Biochemist: Which surface does the binder cover? The target is a transcriptional regulator from Azospirillum sp., and the design is a 94-residue minibinder.

Target sequence: MKDEALSMAISKAGGVTRLAEALGITTEAVYQWERCPQRRVLAVVAATGGKVKAYQLRPDLYPAPAPRKRRAPLDTPKQQSAQP

Starting binder: SMEVFKAILEGFKEIVKNPSLLDEVEDLLKVLRNAASKLSGKERKLVEDALKSVLNIIKANPKNAEEVEKKIETILKEDYPELAKLFEKVKKEQ

Backbone model:
Amino acid sequence: MKDEALSMAISKAGGVTRLAEALGITTEAVYQWERCPQRRVLAVVAATGGKVKAYQLRPDLYPAPAPRKRRAPLDTPKQQSAQP
Amino acid sequence: SMEVFKAILEGFKEIVKNPSLLDEVEDLLKVLRNAASKLSGKERKLVEDALKSVLNIIKANPKNAEEVEKKIETILKEDYPELAKLFEKVKKEQ
């Protein structure tokens, strides 16, 4: 089952053939994607002219823009060391 | 179109912030070359301006700038020599 954001990106890029051409990959590679691969995200965004965003394709990798501020954020304890 | 070039620039902004994305440079350059190949000769300034903007984005984040710039140069010289010439031209103008 193909991801909705990826399906939209294919549409906005002008179809599977045009997206594959823009990325310099095969249509078979694009057909096999169920979600946008991690390494392809920025190129797919670019091929859509930015009509589909990185955080839509891979929200696990790219944070969505912060929502409009409604309340002051709560202070949370901060980590004390830089690294383990 | 112009929207594609703008989206490419946003992609480079992400790459300079996160070196784990360095492998995406090649794909962004392929998209740039594809978009450039659709332009008539009169519109080559758009490509030149996009490359200038890429350089500005890289220089604004010096932490990863050298690594990203080197990756771009390598790919362009090997695969897209006309773009490589434009990139060197804009580097000299900066």

Structural biologist: A mostly helical patch, where the target's nonpolar L23, L42, A43 and A46 lie alongside R39, R40 and the loop residues G49 and Y62. The binder covers it with helices 1 and 2. All the structures and binding outcomes we discuss are computed predictions, not measurements.

Biochemist: Each variant builds on the running best, initially that starting binder. What does I15→Y do?

Structural biologist: Binder I15, in helix 1, rests against target L42. With tyrosine the modelled interaction gets much weaker, and no reliable pose emerges. A large ring with a polar tip may fit poorly beside that leucine.

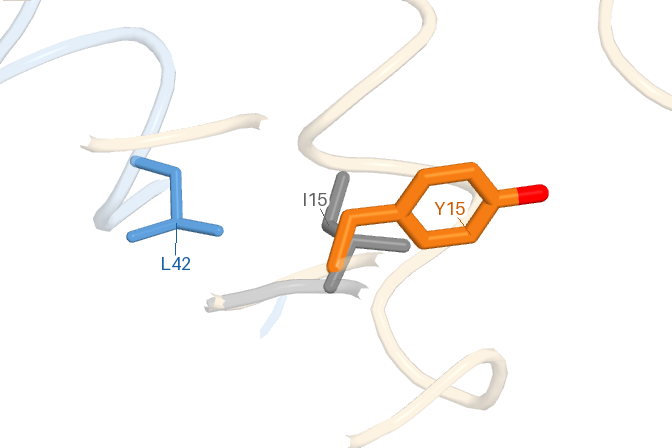
I15→Y overlaid on the earlier pose near target L42, with the old side chain gray, the new one orange and the target blue. Here and below, any dashes link polar atoms that lie close in one sampled model; the discussion ignores those that don't recur across predictions.

Biochemist: How about L21→Y + E24→F?

Structural biologist: Both sit in binder helix 2. L21 touches target Y62, while E24 lies against target R39 and L42 and hydrogen-bonds to Y62 and the L42 backbone. The pair is predicted to diminish binding sharply, leaving the binder's placement uncertain. Phenylalanine cannot make those hydrogen bonds, a plausible cost, though either mutation could be responsible.

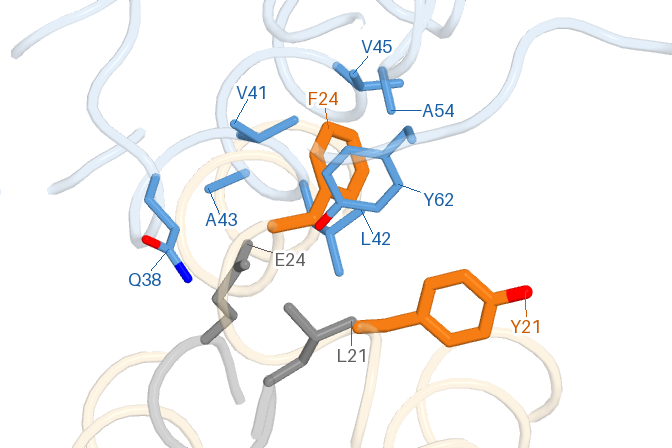
L21→Y + E24→F superimposed on the earlier pose, with target residues including L42 and Y62.

Biochemist: What happens with D27→Y?

Structural biologist: D27, on binder helix 2, lies against target R40 and forms a salt bridge with it. The modelled interaction becomes far weaker. There is no dependable pose to inspect, but trading a compact carboxylate for a neutral ring presumably sacrifices that pairing.

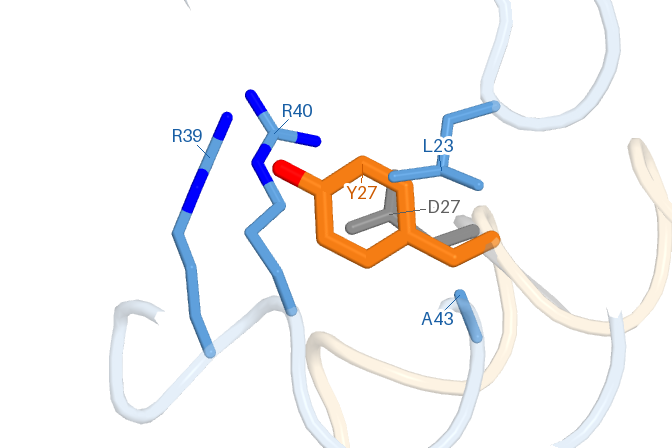
D27→Y placed on the earlier pose beside target L23, R39, R40 and A43.

Biochemist: And L21→W, with no accompanying mutation?

Structural biologist: This replaces the binder leucine that meets target Y62, and it is predicted to diminish binding greatly. No convincing arrangement appears. Aromatic rings can stack favorably, but both this variant and the one with tyrosine here are consistent with too little room for a ring.

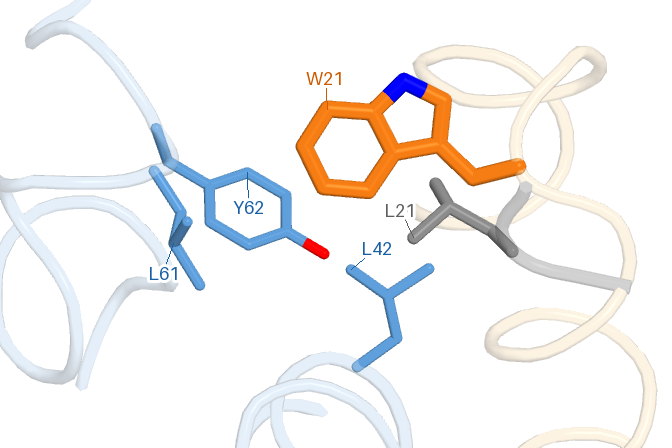
L21→W with target L42, L61 and Y62.

Biochemist: Where does A7→V lead?

Structural biologist: A7, in binder helix 1, nestles against target A46 and G49. Valine makes the modelled interaction much weaker, and the pose is unresolved. Alanine and glycine let backbones approach closely, so a branched side chain may hold the proteins apart.

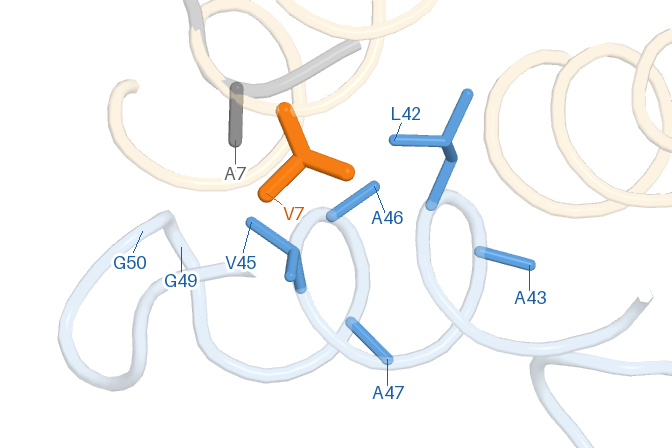
A7→V overlaid on the earlier pose, with target residues including A46, G49 and G50.

Biochemist: What about S37→K + K45→R?

Structural biologist: Neither S37 in binder helix 2 nor K45 in helix 3 touches the target consistently. Together the mutations are predicted to boost binding, and this variant becomes the running best. The new side chains make no lasting target contact either, so the contacts don't explain the gain, and neither mutation can be credited alone.

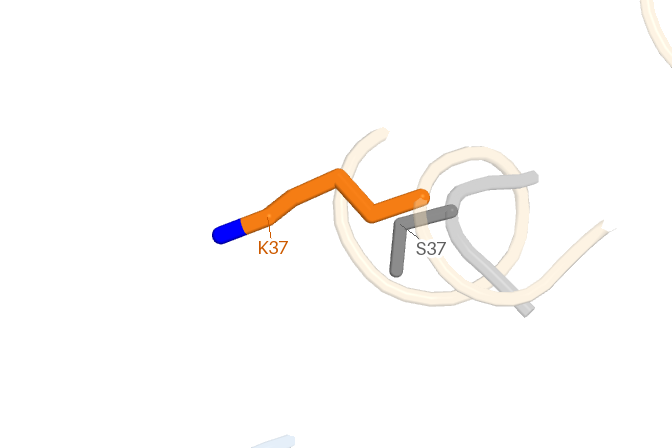
S37→K, with no target residue near enough to show.

Biochemist: With those carried forward, how does E3→D + I15→M fare?

Structural biologist: In binder helix 1, E3 touches target G49 and forms a salt bridge with target K51, while I15 meets target L42. The modelled interaction gets far weaker. Aspartate keeps the G49 contact but loses the bridge, and methionine only grazes L42. Shorter reach at one position or looser packing at the other could account for it.

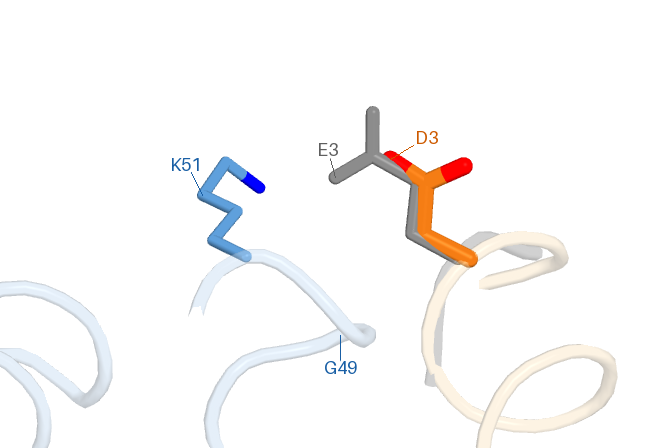
E3→D beside target G49 and K51.

Biochemist: What comes of E24→F + N34→T?

Structural biologist: Binder E24 hydrogen-bonds to target Y62 and the L42 backbone. In the running best, N34, further along helix 2, hydrogen-bonds to the backbone of target E21 and A22. This variant is predicted to diminish binding severely and has no trustworthy pose. Both variants containing E24→F fare badly, which casts suspicion on it, although neither isolates it.

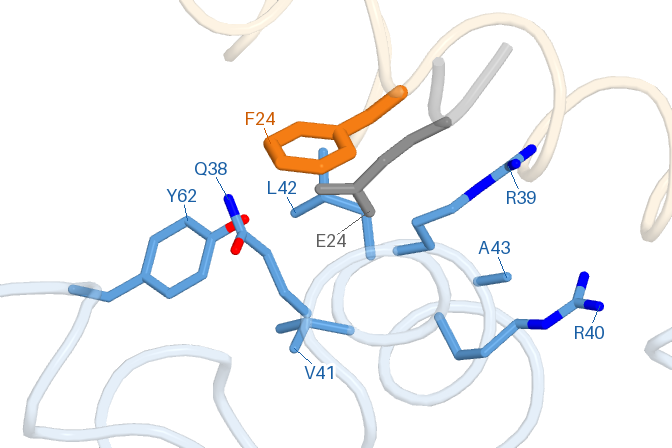
E24→F among target residues including R39, L42 and Y62.

Biochemist: And E3→T + V31→I?

Structural biologist: Binder E3 reaches target G49 and K51, and V31 in helix 2 sits against target L23 and A43. Here the modelled interaction is much weaker. Threonine hardly reaches G49 and makes no salt bridge, while isoleucine meets A43 and A46 but not L23. The binder shifts, moving its K30 away from target L23 and from the similarly charged R40. Extra bulk or the missing bridge might drive that movement.

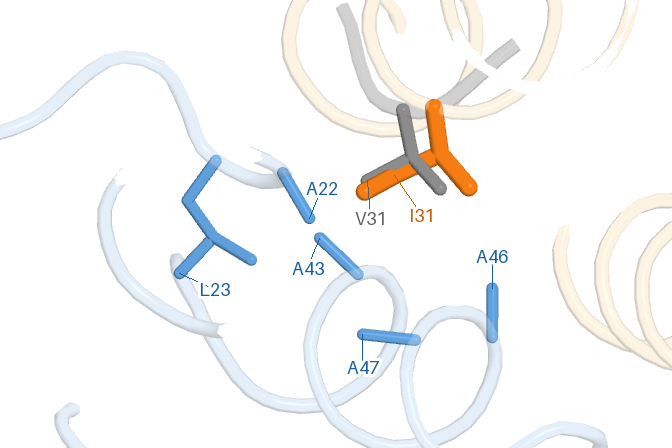
V31→I with target A22, L23, A43, A46 and A47.

Biochemist: What is the prediction for G11→A + V31→K?

Structural biologist: G11 in binder helix 1 just brushes target L42, and V31 occupies the nonpolar patch at target L23 and A43. The combination is predicted to diminish binding steeply, with no clear docking position. Burying a charged lysine in that patch would probably be costly, but the alanine may contribute too.

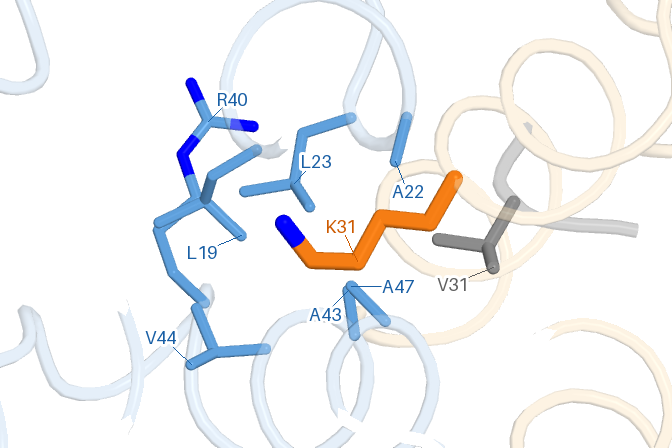
V31→K superimposed on the earlier pose, with target residues including L23, R40 and A43.

Biochemist: How does E14→Y + D27→Q turn out?

Structural biologist: E14, on binder helix 1, leans on target L42, and D27 pairs with target R40. The modelled interaction gets far weaker. Yet tyrosine touches both L42 and Y62 on the target, and glutamine still lies against R40 and hydrogen-bonds to it. A neutral hydrogen bond may be a poor substitute for the salt bridge, though the tyrosine's effect cannot be separated out.

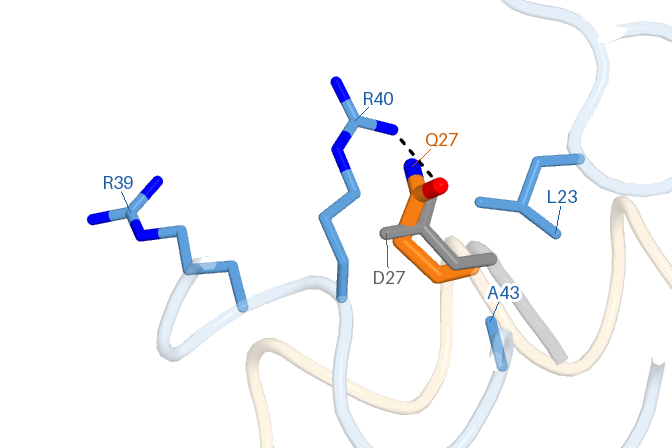
D27→Q near target L23, R39, R40 and A43.

Biochemist: What does V4→H do?

Structural biologist: V4, early in binder helix 1, makes only glancing contact with target A46, A47 and G49. Histidine is predicted to diminish binding greatly, and the binder cannot be placed reliably. Perhaps a larger, more polar ring is hard to accommodate so near those small residues.

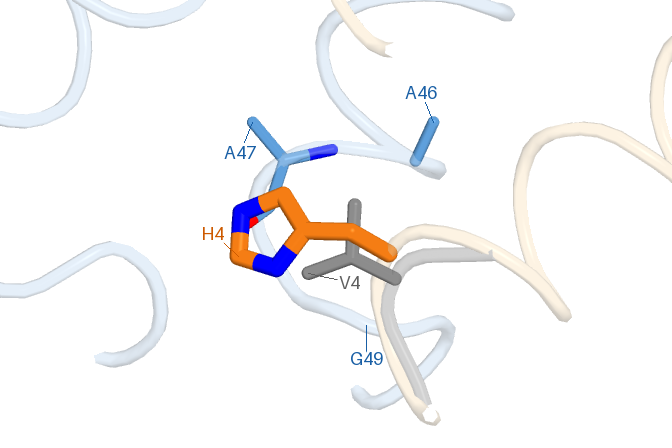
V4→H placed on the earlier pose beside target A46, A47 and G49.

Biochemist: And E43→Q?

Structural biologist: Binder E43 lies in a loop and has no persistent contact with the target. The modelled interaction gets stronger, so the mutation joins S37→K + K45→R in the running best. Glutamine has no regular partner on the target either. Removing a negative charge might alter the binder's own electrostatics, but the contacts offer no explanation.

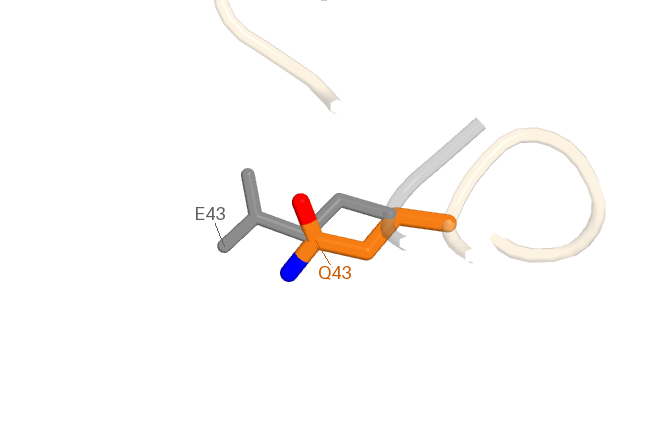
E43→Q, with no target residue close enough to appear.

Biochemist: On that background, what about E10→A + I75→L?

Structural biologist: E10 is in binder helix 1 and I75 in helix 4, and neither engages the target steadily. The pair is predicted to diminish binding by a wide margin. The replacements form no stable target contacts, yet the pose moves. An indirect effect through the binder's fold is possible, though the cause is unclear.

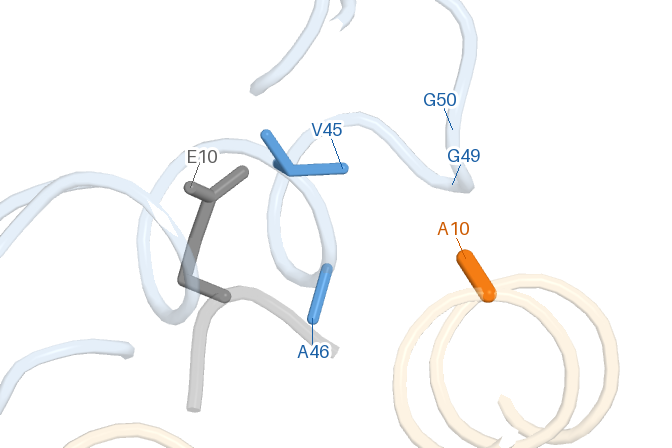
E10→A, with the earlier binder overlaid on the new pose near target V45, A46, G49 and G50.

Biochemist: How does N18→Y + A35→M compare?

Structural biologist: Binder N18, in a loop, and A35, in helix 2, also lack consistent target contacts. The modelled interaction becomes much weaker. Neither larger side chain finds a lasting partner, while binder K30 loses touch with target L23 and binder V31 with target A46. The added bulk may disturb how helix 2 is seated.

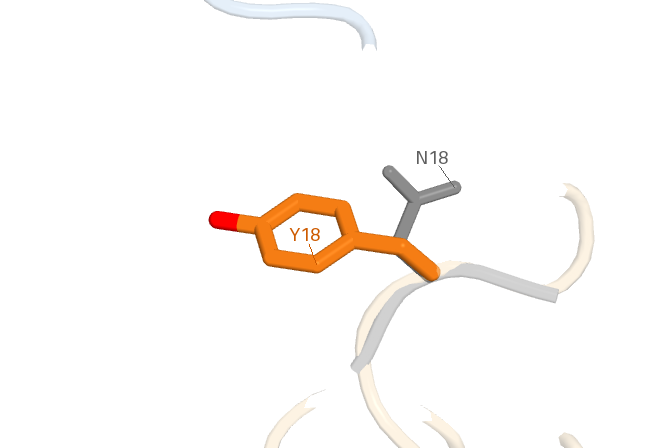
N18→Y, with the earlier binder overlaid on the new pose and no target residue near enough to show.

Biochemist: What happens with G11→A + R44→K?

Structural biologist: Binder G11 skims target L42, while R44 in helix 3 has no sustained target contact. This is predicted to diminish binding, plainly though not drastically. Alanine now rests against L42, but binder E14 no longer does. The added methyl may simply trade one contact for another, although R44→K could also matter.

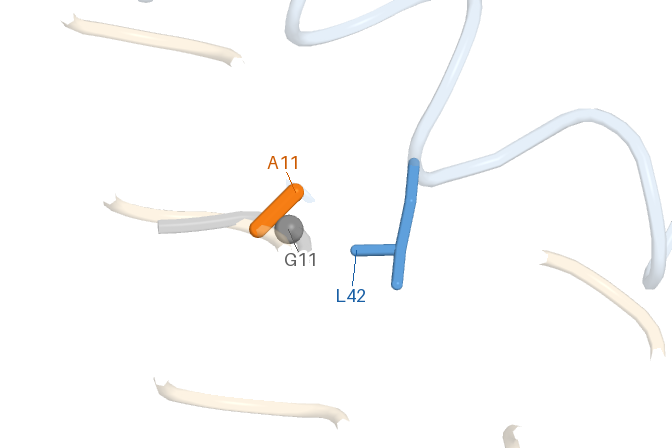
G11→A next to target L42.

Biochemist: And D27→E?

Structural biologist: Binder D27 holds the salt bridge to target R40. With glutamate the modelled interaction gets far weaker, and no credible pose is found. The charge is unchanged and the side chain just one methylene longer. Taken with the tyrosine and glutamine variants, this suggests that the position needs aspartate's geometry as well as its charge.

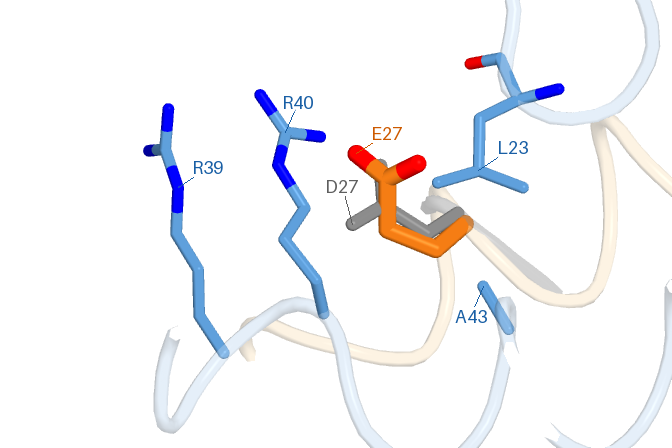
D27→E superimposed on the earlier pose near target L23, R39, R40 and A43.

Biochemist: Which design is best overall?

Structural biologist: The one carrying S37→K + E43→Q + K45→R. Its pose is predicted with confidence, and its modelled interaction is much stronger than the starting binder's, although none of those residues touches the target steadily.

Its sequence is: SMEVFKAILEGFKEIVKNPSLLDEVEDLLKVLRNAAKKLSGKQRRLVEDALKSVLNIIKANPKNAEEVEKKIETILKEDYPELAKLFEKVKKEQ

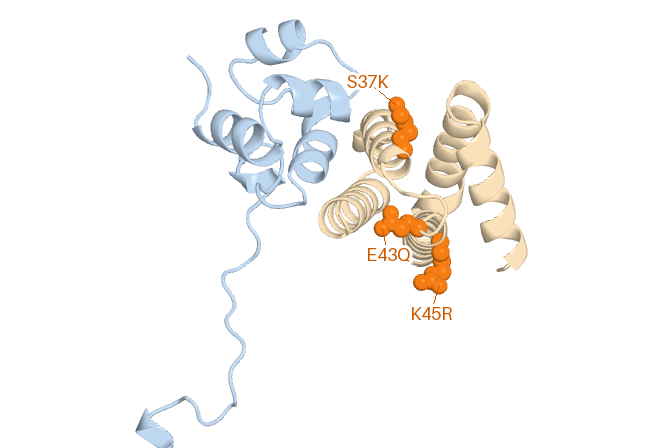
The whole final complex, with the target pale blue, the binder pale orange and the side chains of S37→K + E43→Q + K45→R as orange spheres.

Biochemist: So what does this target want from a binder?

Structural biologist: The predictions favor a closely fitted face on helices 1 and 2. Binder I15 and L28 supply aliphatic side chains around target L42, joined by E14. Binder L21 meets target Y62, and a small A7 fits against target A46 and G49. A compact, nonpolar V31 covers target L23, A43 and A46, with binder K30 resting on target L23 and G24.

For polar contacts, they favor aspartate at binder position 27, facing target R40. They also support keeping binder E24 for hydrogen bonds to target Y62 and the L42 backbone, N34 for the backbone of target E21 and A22, and E3 beside target G49, although that evidence comes from paired mutations. The salt bridge from E3 to target K51 is absent in the final model, so it may be dispensable.

The predictions argue against rings at binder positions 4, 15, 21 and 27, extra bulk at 7, a longer acid at 27 and, less certainly, a ring at 24 or a charge at 31. They favor preserving the contact face and exploring outside it, with care, since mutations there can make the modelled interaction weaker as well as stronger.